# Side-chain changes in a nanobody modelled against a HicA family toxin

Target, a type II toxin-antitoxin HicA family toxin from the Terrabacteria group: MPELPVLNARQVIAALKTAGFEVIRQKGSHVRLQHPDGRTVTVPDHRGQDIGRGLLRKILRDAELSRDEFVSLLKK

Starting nanobody: QVQLVESGGGLVQAGGSLRLSCAASGSILSIDELGWYRQAPGKQRELVAAIDGEGDTDYADSVKGRFTISRDNAKNTVYLQMNSLKPGDTAVYYCNLLRIGDDWYEDYWGQGTQVTVSS

The predicted pose of the binder on its target:
């Protein structure tokens, strides 16, 4: 199984946008995204910091993206 | 674990008013962002209103000037005052509580309350 790579918030947000999520609100250090089917995720964006693996797993769970689907989106 | 329960929905004539309430089973913290979303049949869920811990609000363009979100942390309750209702406001309205830390978040949703605006 491929392990989740170390990513920053911008990389995670870009992959989510490729998956069809749109930014619906940005306030302070967090970005809220929603897919047209109603799935909603939040990405805390702390400049200079990578997204922790636990937080990334939470984001993928709420986005309903498998690890393999998400890794595939990073290549785009 | 926070549970959210919406109330105050119902049937109202166009031009009327409703006040939605959302009671939280746990404490609403000063850092929490609270929101109301809505979903009409065949449409995607949309953000209607949000209020952060400092009281800053945001509204969808379609409801600006007609809807007001407020929070009462001491009562663990968030409200949506809906005035000048239109048939296009017909939807299920969902309460949301978003709690964000530096390296984690919690996202809680209510079950929804139906608002029907008749012409």
């Amino acid at each position: 199984m491929p392990e989740l790579p170390v990513l920053n918030a911008r990389q995670v947000i870009a992959a989510l946008k490729t998956a069809g999520f749109e930014v619906i609100r940005q306030k302070g250090s967090h970005v809220r995204l929603q897919h047209p089917d109603g799935r909603t995720v939040t990405v805390p964006d702390h400049r200079g910091q990578d997204i922790g693996r636990g937080l990334l797993r939470k984001i993928l769970r709420d986005a309903e993206l498998s690890r393999d689907e998400f890794v595939s989106l990073l290549k785009k | 674990q926070v549970q959210l329960v919406e109330s105050g929905g119902g049937l109202v004539q166009a031009g009327g008013s409703l006040r939605l309430s959302c009671a939280a089973s746990g404490s609403i913290l000063s850092i929490d962002e609270l929101g109301w979303y809505r979903q009409a049949p065949g449409k995607q869920r949309e953000l209607v209103a949000a209020i952060d811990g400092e009281g800053d609000t945001d509204y969808a363009d379609s409801v600006k000037g007609r809807f007001t979100i407020s929070r009462d942390n001491a009562k663990n309750t968030v409200y949506l005052q809906m005035n000048s209702l239109k048939p296009g406001d017909t939807a299920v309205y969902y309460c949301n509580l978003l709690r964000i830390g530096d390296d984690w978040y919690e996202d809680y949703w209510g079950q929804g309350t139906q608002v029907t605006v008749s012409s």

The site spans target strands bearing R25, K27, H30, R32 and T42, a loop around H46, and a helix carrying L55, K58 and D62. All structures and binding effects here are computed, and none is measured. Numbering is sequential along each chain, and residues belong to the nanobody unless marked as the target's. Each variant is built on, and compared with, the current lead, initially the starting design.

## N96D

N96D, in CDR3, leaves predicted binding essentially unchanged. A hydrogen bond to target R32 becomes a salt bridge, but contacts shift elsewhere, and D56 loses its salt bridge to target K27. These effects may cancel, and N96 stays.

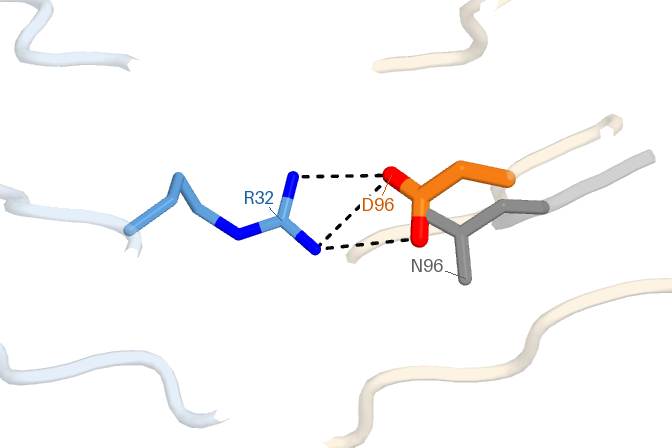
N96D beside target R32, with the old side chain gray, the new one orange and target residues blue. Only one of the repeated predictions is pictured each time, with dashes for its possible hydrogen bonds; some don't hold up in repeat predictions, and the text doesn't count them.

## L29S + I100L

Predicted affinity is lower with L29S in CDR1 and I100L in CDR3. Neither residue at 29 steadily contacts the target. I100 rests against target H30 and T42, whereas leucine keeps only H30, and nearby L98 also loses T42. Poorer packing is a plausible cause, though L29S could contribute.

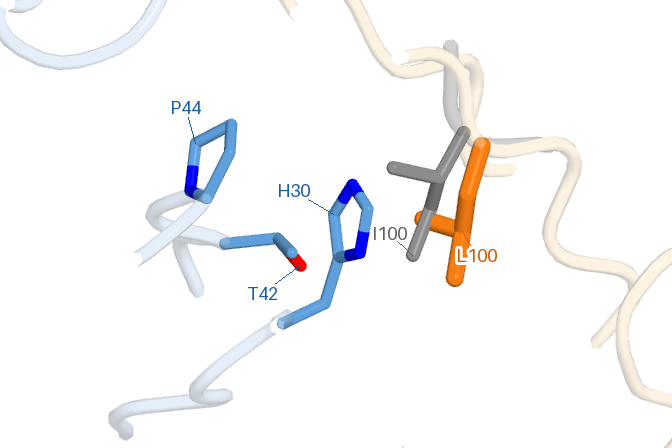
I100L with target H30, T42 and P44.

## E33Y + A50W + D102S

Combining E33Y (CDR1), A50W (CDR2) and D102S (CDR3) is predicted to destabilize the complex greatly, leaving no reliable binding geometry. In the current lead, E33 forms a salt bridge with target R25, A50 lies against that arginine, and the D102 backbone hydrogen-bonds to target H46. Lost charge and crowding around the arginine are possible causes.

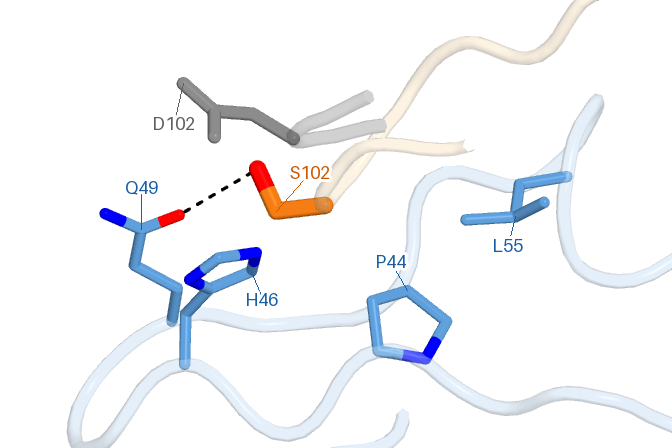
D102S with target P44, H46, Q49 and L55.

## L98E + D103I

With the CDR3 changes L98E + D103I, predicted binding is much weaker and the nanobody's placement becomes uncertain. L98 lies against target R32 and T42, while D103 only grazes target L55. Glutamate might pair with the arginine, but putting charge in a packed position may cost more.

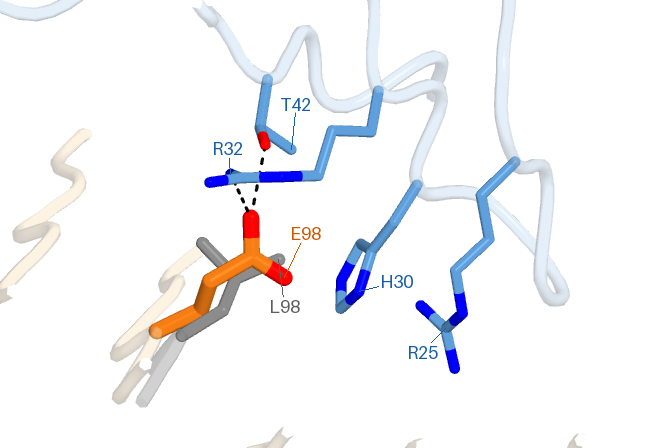
L98E with target R25, H30, R32 and T42.

## D52Y + D102L + Y105F

D52Y in CDR2, with D102L and Y105F in CDR3, sharply reduces predicted binding. No dependable complex emerges. The changes remove the acid that pairs with target K27, alter the residue beside target H46, and delete the hydroxyl that bonds to target D62. Their effects cannot be separated.

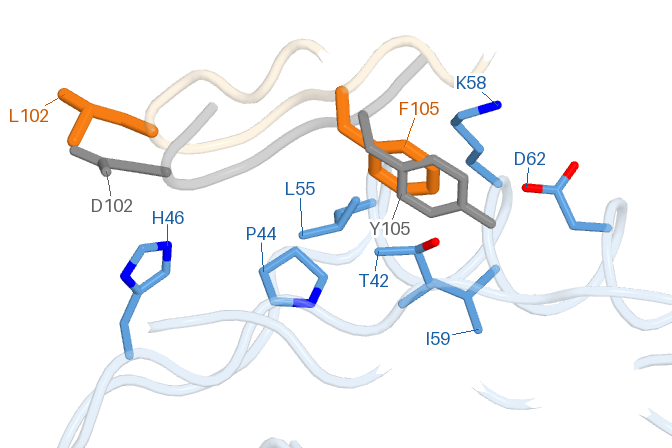
Y105F and D102L with target T42, P44, H46, L55, K58, I59 and D62.

## D103E + W104V

The CDR3 pair D103E + W104V is predicted to weaken binding. Position 103 trades a faint contact with target L55 for one with target K58, and valine loses tryptophan's light touch on target P44 and L55. Y105 gains contacts, but I100 leaves target H30 and D102 loses its backbone bond to target H46, suggesting an unfavorable loop shift.

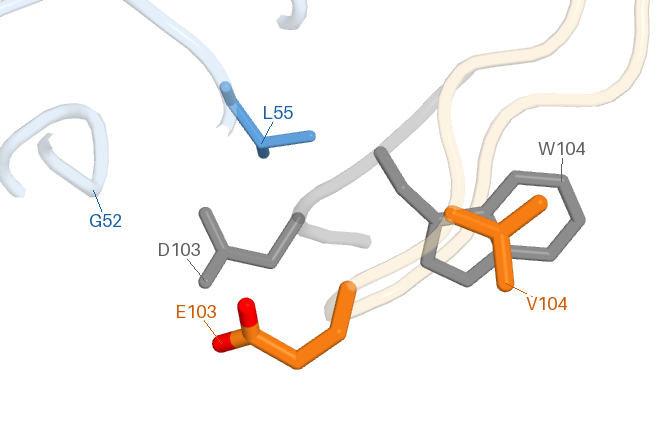
W104V and D103E with target G52 and L55.

## D52Y + D58Y

Predicted binding is reduced by D52Y + D58Y in CDR2. The aspartates form salt bridges with target K27 and R25, respectively. Y52 lies against both basic side chains, while Y58 makes no lasting contact. Aromatic packing apparently fails to replace the polar interactions.

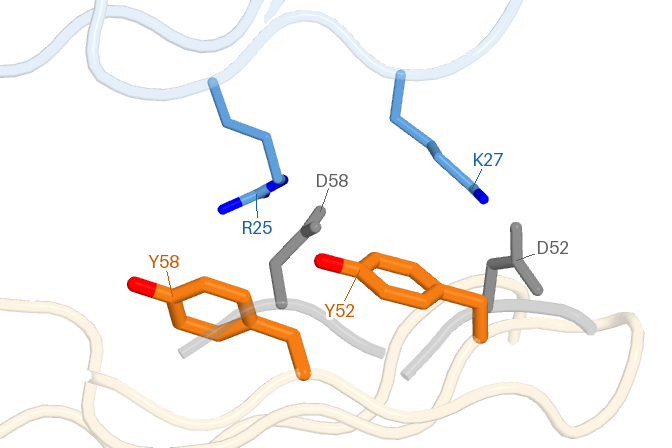
D52Y and D58Y with target R25 and K27.

## E33M + D52L

E33M in CDR1 and D52L in CDR2 give a much lower predicted affinity, with no trustworthy docking arrangement. Nonpolar side chains replace acids paired with target R25 and K27, probably leaving this positive patch poorly matched.

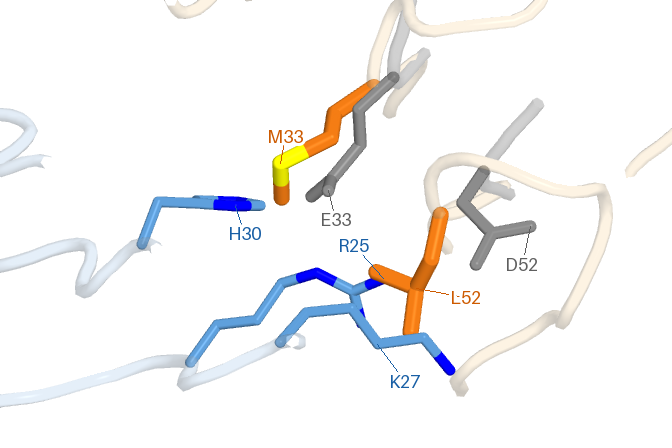
E33M and D52L overlaid on the earlier design's pose, with target R25, K27 and H30.

## D58Q + D102I

Predicted binding is improved by D58Q in CDR2 and D102I in CDR3. Q58 gives up the salt bridge to target R25 but stays against it, hydrogen-bonding to it and to the backbone of target I24. Unlike aspartate, an amide can donate hydrogen bonds. At 102, packing against target H46 replaces a backbone bond. Either change could supply the gain, and both enter the current lead.

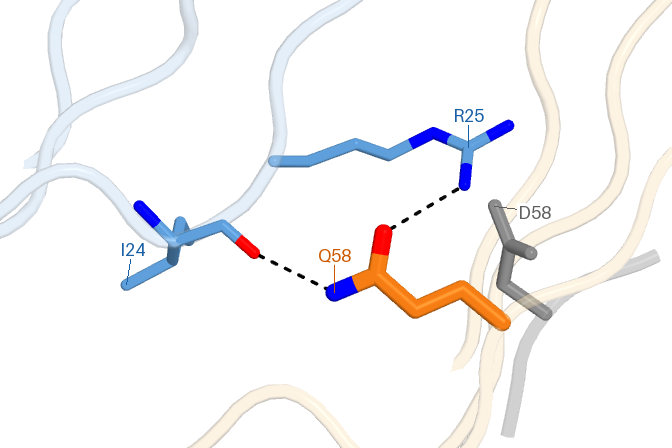
D58Q with target I24 and R25.

## D56Q + G101I

D56Q (CDR2) with G101I (CDR3) is predicted to weaken binding substantially. The D56 salt bridge to target K27 and the G101 backbone bond to target H46 both vanish. W104 gains helix contacts, but I100 and I102 lose their packing with target P44 and H46, so CDR3 may be seated less well.

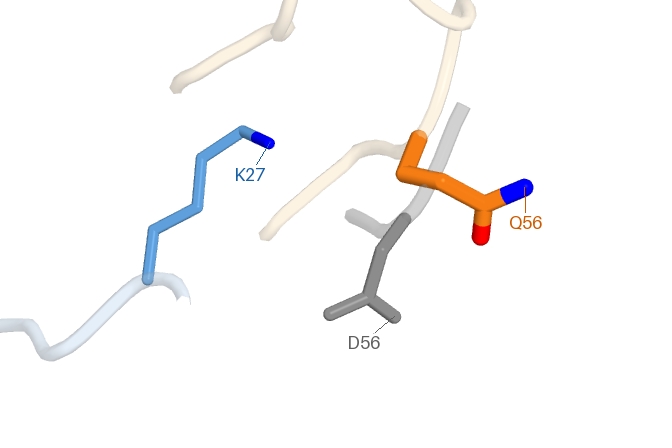
D56Q with target K27.

## E106Y

E106Y, in CDR3, has no clear effect on predicted affinity. Neither side chain holds a contact with the target, although L98 loses its packing against target R32. The change is not kept.

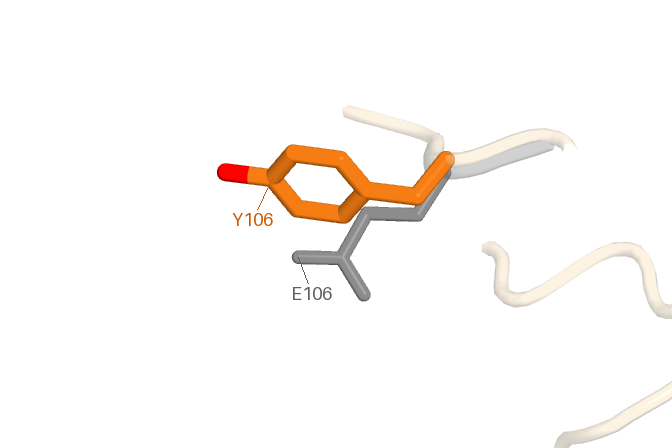
E106Y, with no target residue close enough to draw.

## Q58D + Y105T

Predicted binding is weaker with Q58D in CDR2 and Y105T in CDR3. Aspartate restores the salt bridge to target R25 but forfeits the bond to target I24. Threonine keeps target T42 and P44 and hydrogen-bonds to target K58, yet loses tyrosine's packing against the helix and its bond to target D62. Either loss could matter.

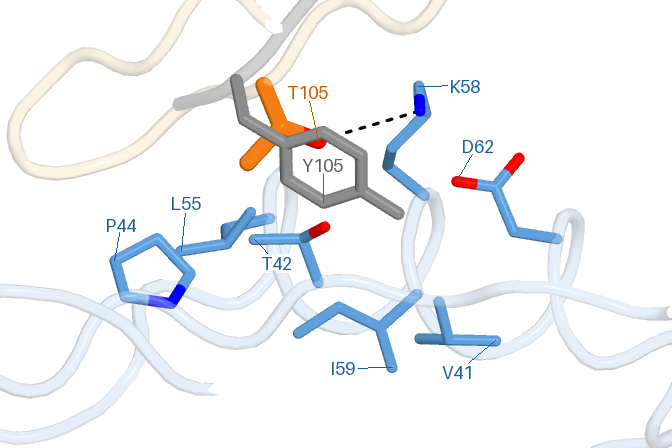
Y105T with target V41, T42, P44, L55, K58, I59 and D62.

## D103Q

D103Q, in CDR3, is predicted to strengthen binding. Aspartate only brushes target G52 and L55, whereas glutamine hydrogen-bonds to the backbone of target D50 and G52. A longer, neutral side chain that both donates and accepts hydrogen bonds appears to suit this loop. Q103 joins the current lead.

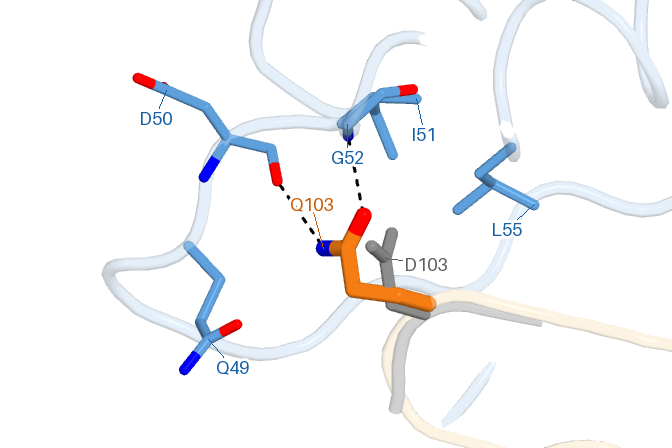
D103Q with target Q49, D50, I51, G52 and L55.

## W104P

Predicted affinity is far lower with W104P in CDR3, and the binding geometry is unresolved. W104 touches target P44 and L55 only lightly, so its contacts do not explain so large an effect. Proline may distort the loop, or the tryptophan may help support it.

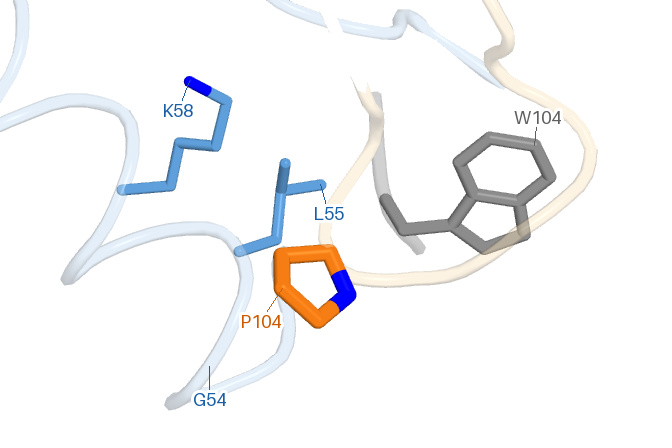
W104P with target G54, L55 and K58.

## E33Y + D52L + Y105D

Together, E33Y (CDR1), D52L (CDR2) and Y105D (CDR3) are predicted to destabilize the complex severely, and no credible placement remains. Acidic partners of target R25 and K27 are removed, and an acid replaces the ring lying against target L55, near the negative target D62. Each is a plausible liability.

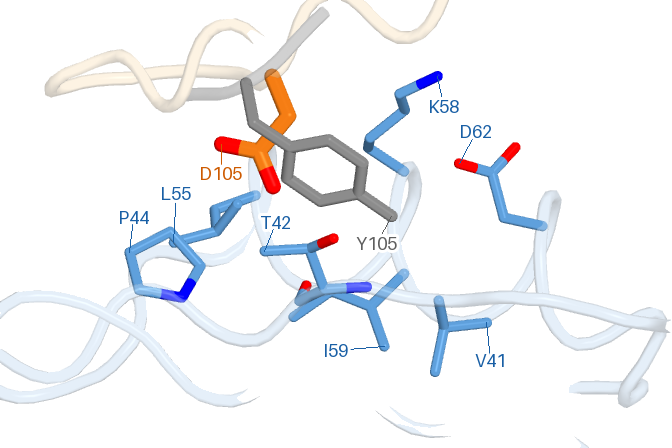
Y105D overlaid on the earlier design's pose, with target V41, T42, P44, L55, K58, I59 and D62.

## E106Y with Q103 present

Repeated on the current lead, E106Y again leaves predicted binding about the same. This CDR3 position still makes no sustained target contact, and E106 stays.

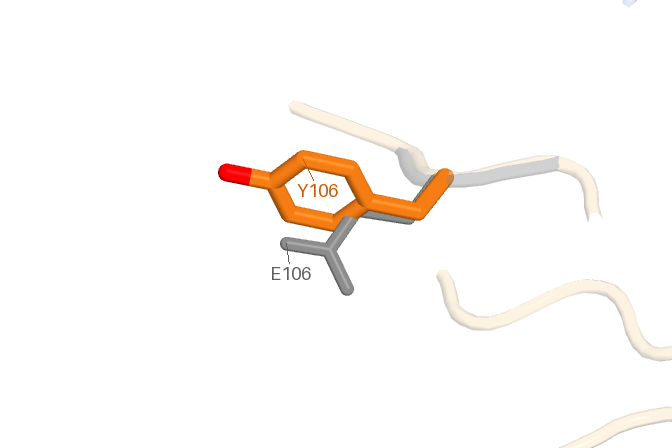
E106Y, with no target residue within drawing range.

## A50Q + I102T

A50Q in CDR2 plus I102T in CDR3 greatly reduces predicted binding. Q50 adds a hydrogen bond to target R25 while still lying against it, T102 remains against target H46, and Y105 loses contact with target P44. These modest differences do not account for the size of the drop.

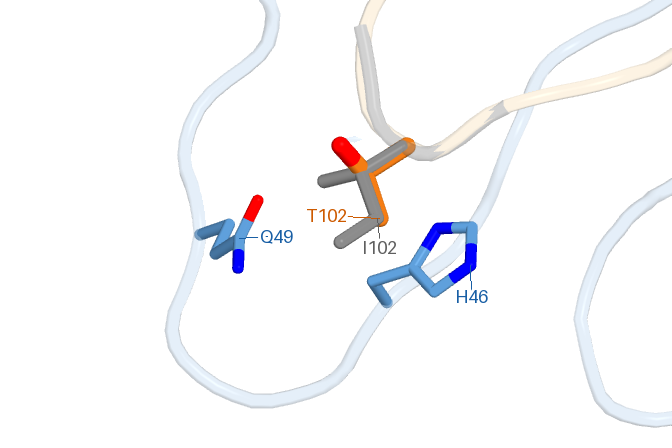
I102T with target H46 and Q49.

## I31N + E33D + G101Y

I31N and E33D in CDR1, with G101Y in CDR3, are predicted to stabilize the complex. Position 31 has no steady contact either way. The shorter D33 keeps the salt bridge to target R25 and rests against target H30 instead of hydrogen-bonding to it. Where G101 skims target P44 and H46, Y101 bonds to the histidine through its backbone.

Elsewhere, L47, D52 and L98 gain packing against target R25, K27 and H30, respectively, while W109 loses target T40. A closer fit to the strands may explain the gain, but no single change can be credited. All three are kept.

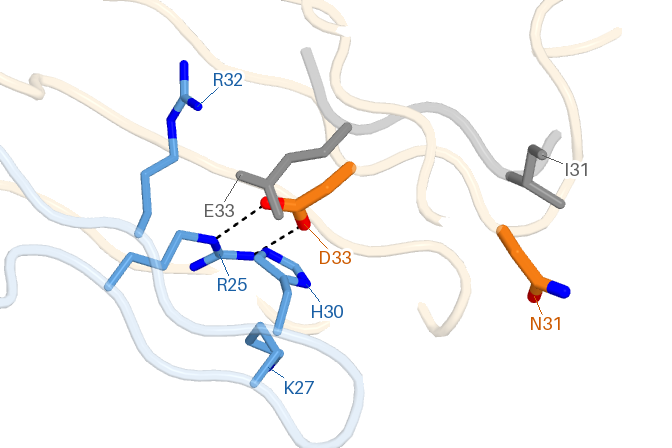
E33D and I31N with target R25, K27, H30 and R32.

## The resulting design

The best design carries I31N + E33D + D58Q + G101Y + D102I + D103Q. Its predicted binding is much stronger than that of the starting nanobody, and its interface is modelled with confidence.

Final sequence: QVQLVESGGGLVQAGGSLRLSCAASGSILSNDDLGWYRQAPGKQRELVAAIDGEGDTQYADSVKGRFTISRDNAKNTVYLQMNSLKPGDTAVYYCNLLRIYIQWYEDYWGQGTQVTVSS

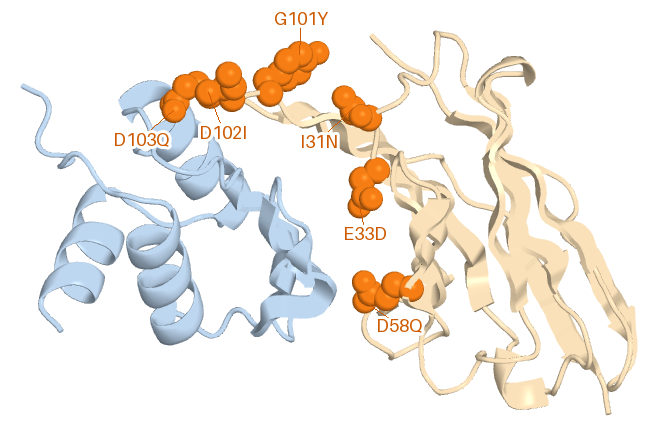
The final complex, with the target pale blue, the nanobody pale orange and side chains that differ from the start as orange spheres.

## What the predictions favor

Against the target's basic strands, the predictions favor acids at 33 and 52, paired with target R25 and K27, along with small A50 and the hydrogen-bonding amide of Q58. Target R32 is met by Y37, N96 and D107, and another acid at 96 brings no predicted gain.

In CDR3, they favor nonpolar L98 and I100 over the target surface around H30, I102 against target H46, and Q103 reaching the target's loop backbone. Aromatic W104 and Y105 cover target L55 and K58, with the tyrosine hydroxyl bonding to target D62.

The predictions disfavor proline at 104. They also argue against nonpolar or aromatic replacements at 33 and 52, charge at 98, larger residues at 50, and replacing Y105, though those changes appear only in combinations.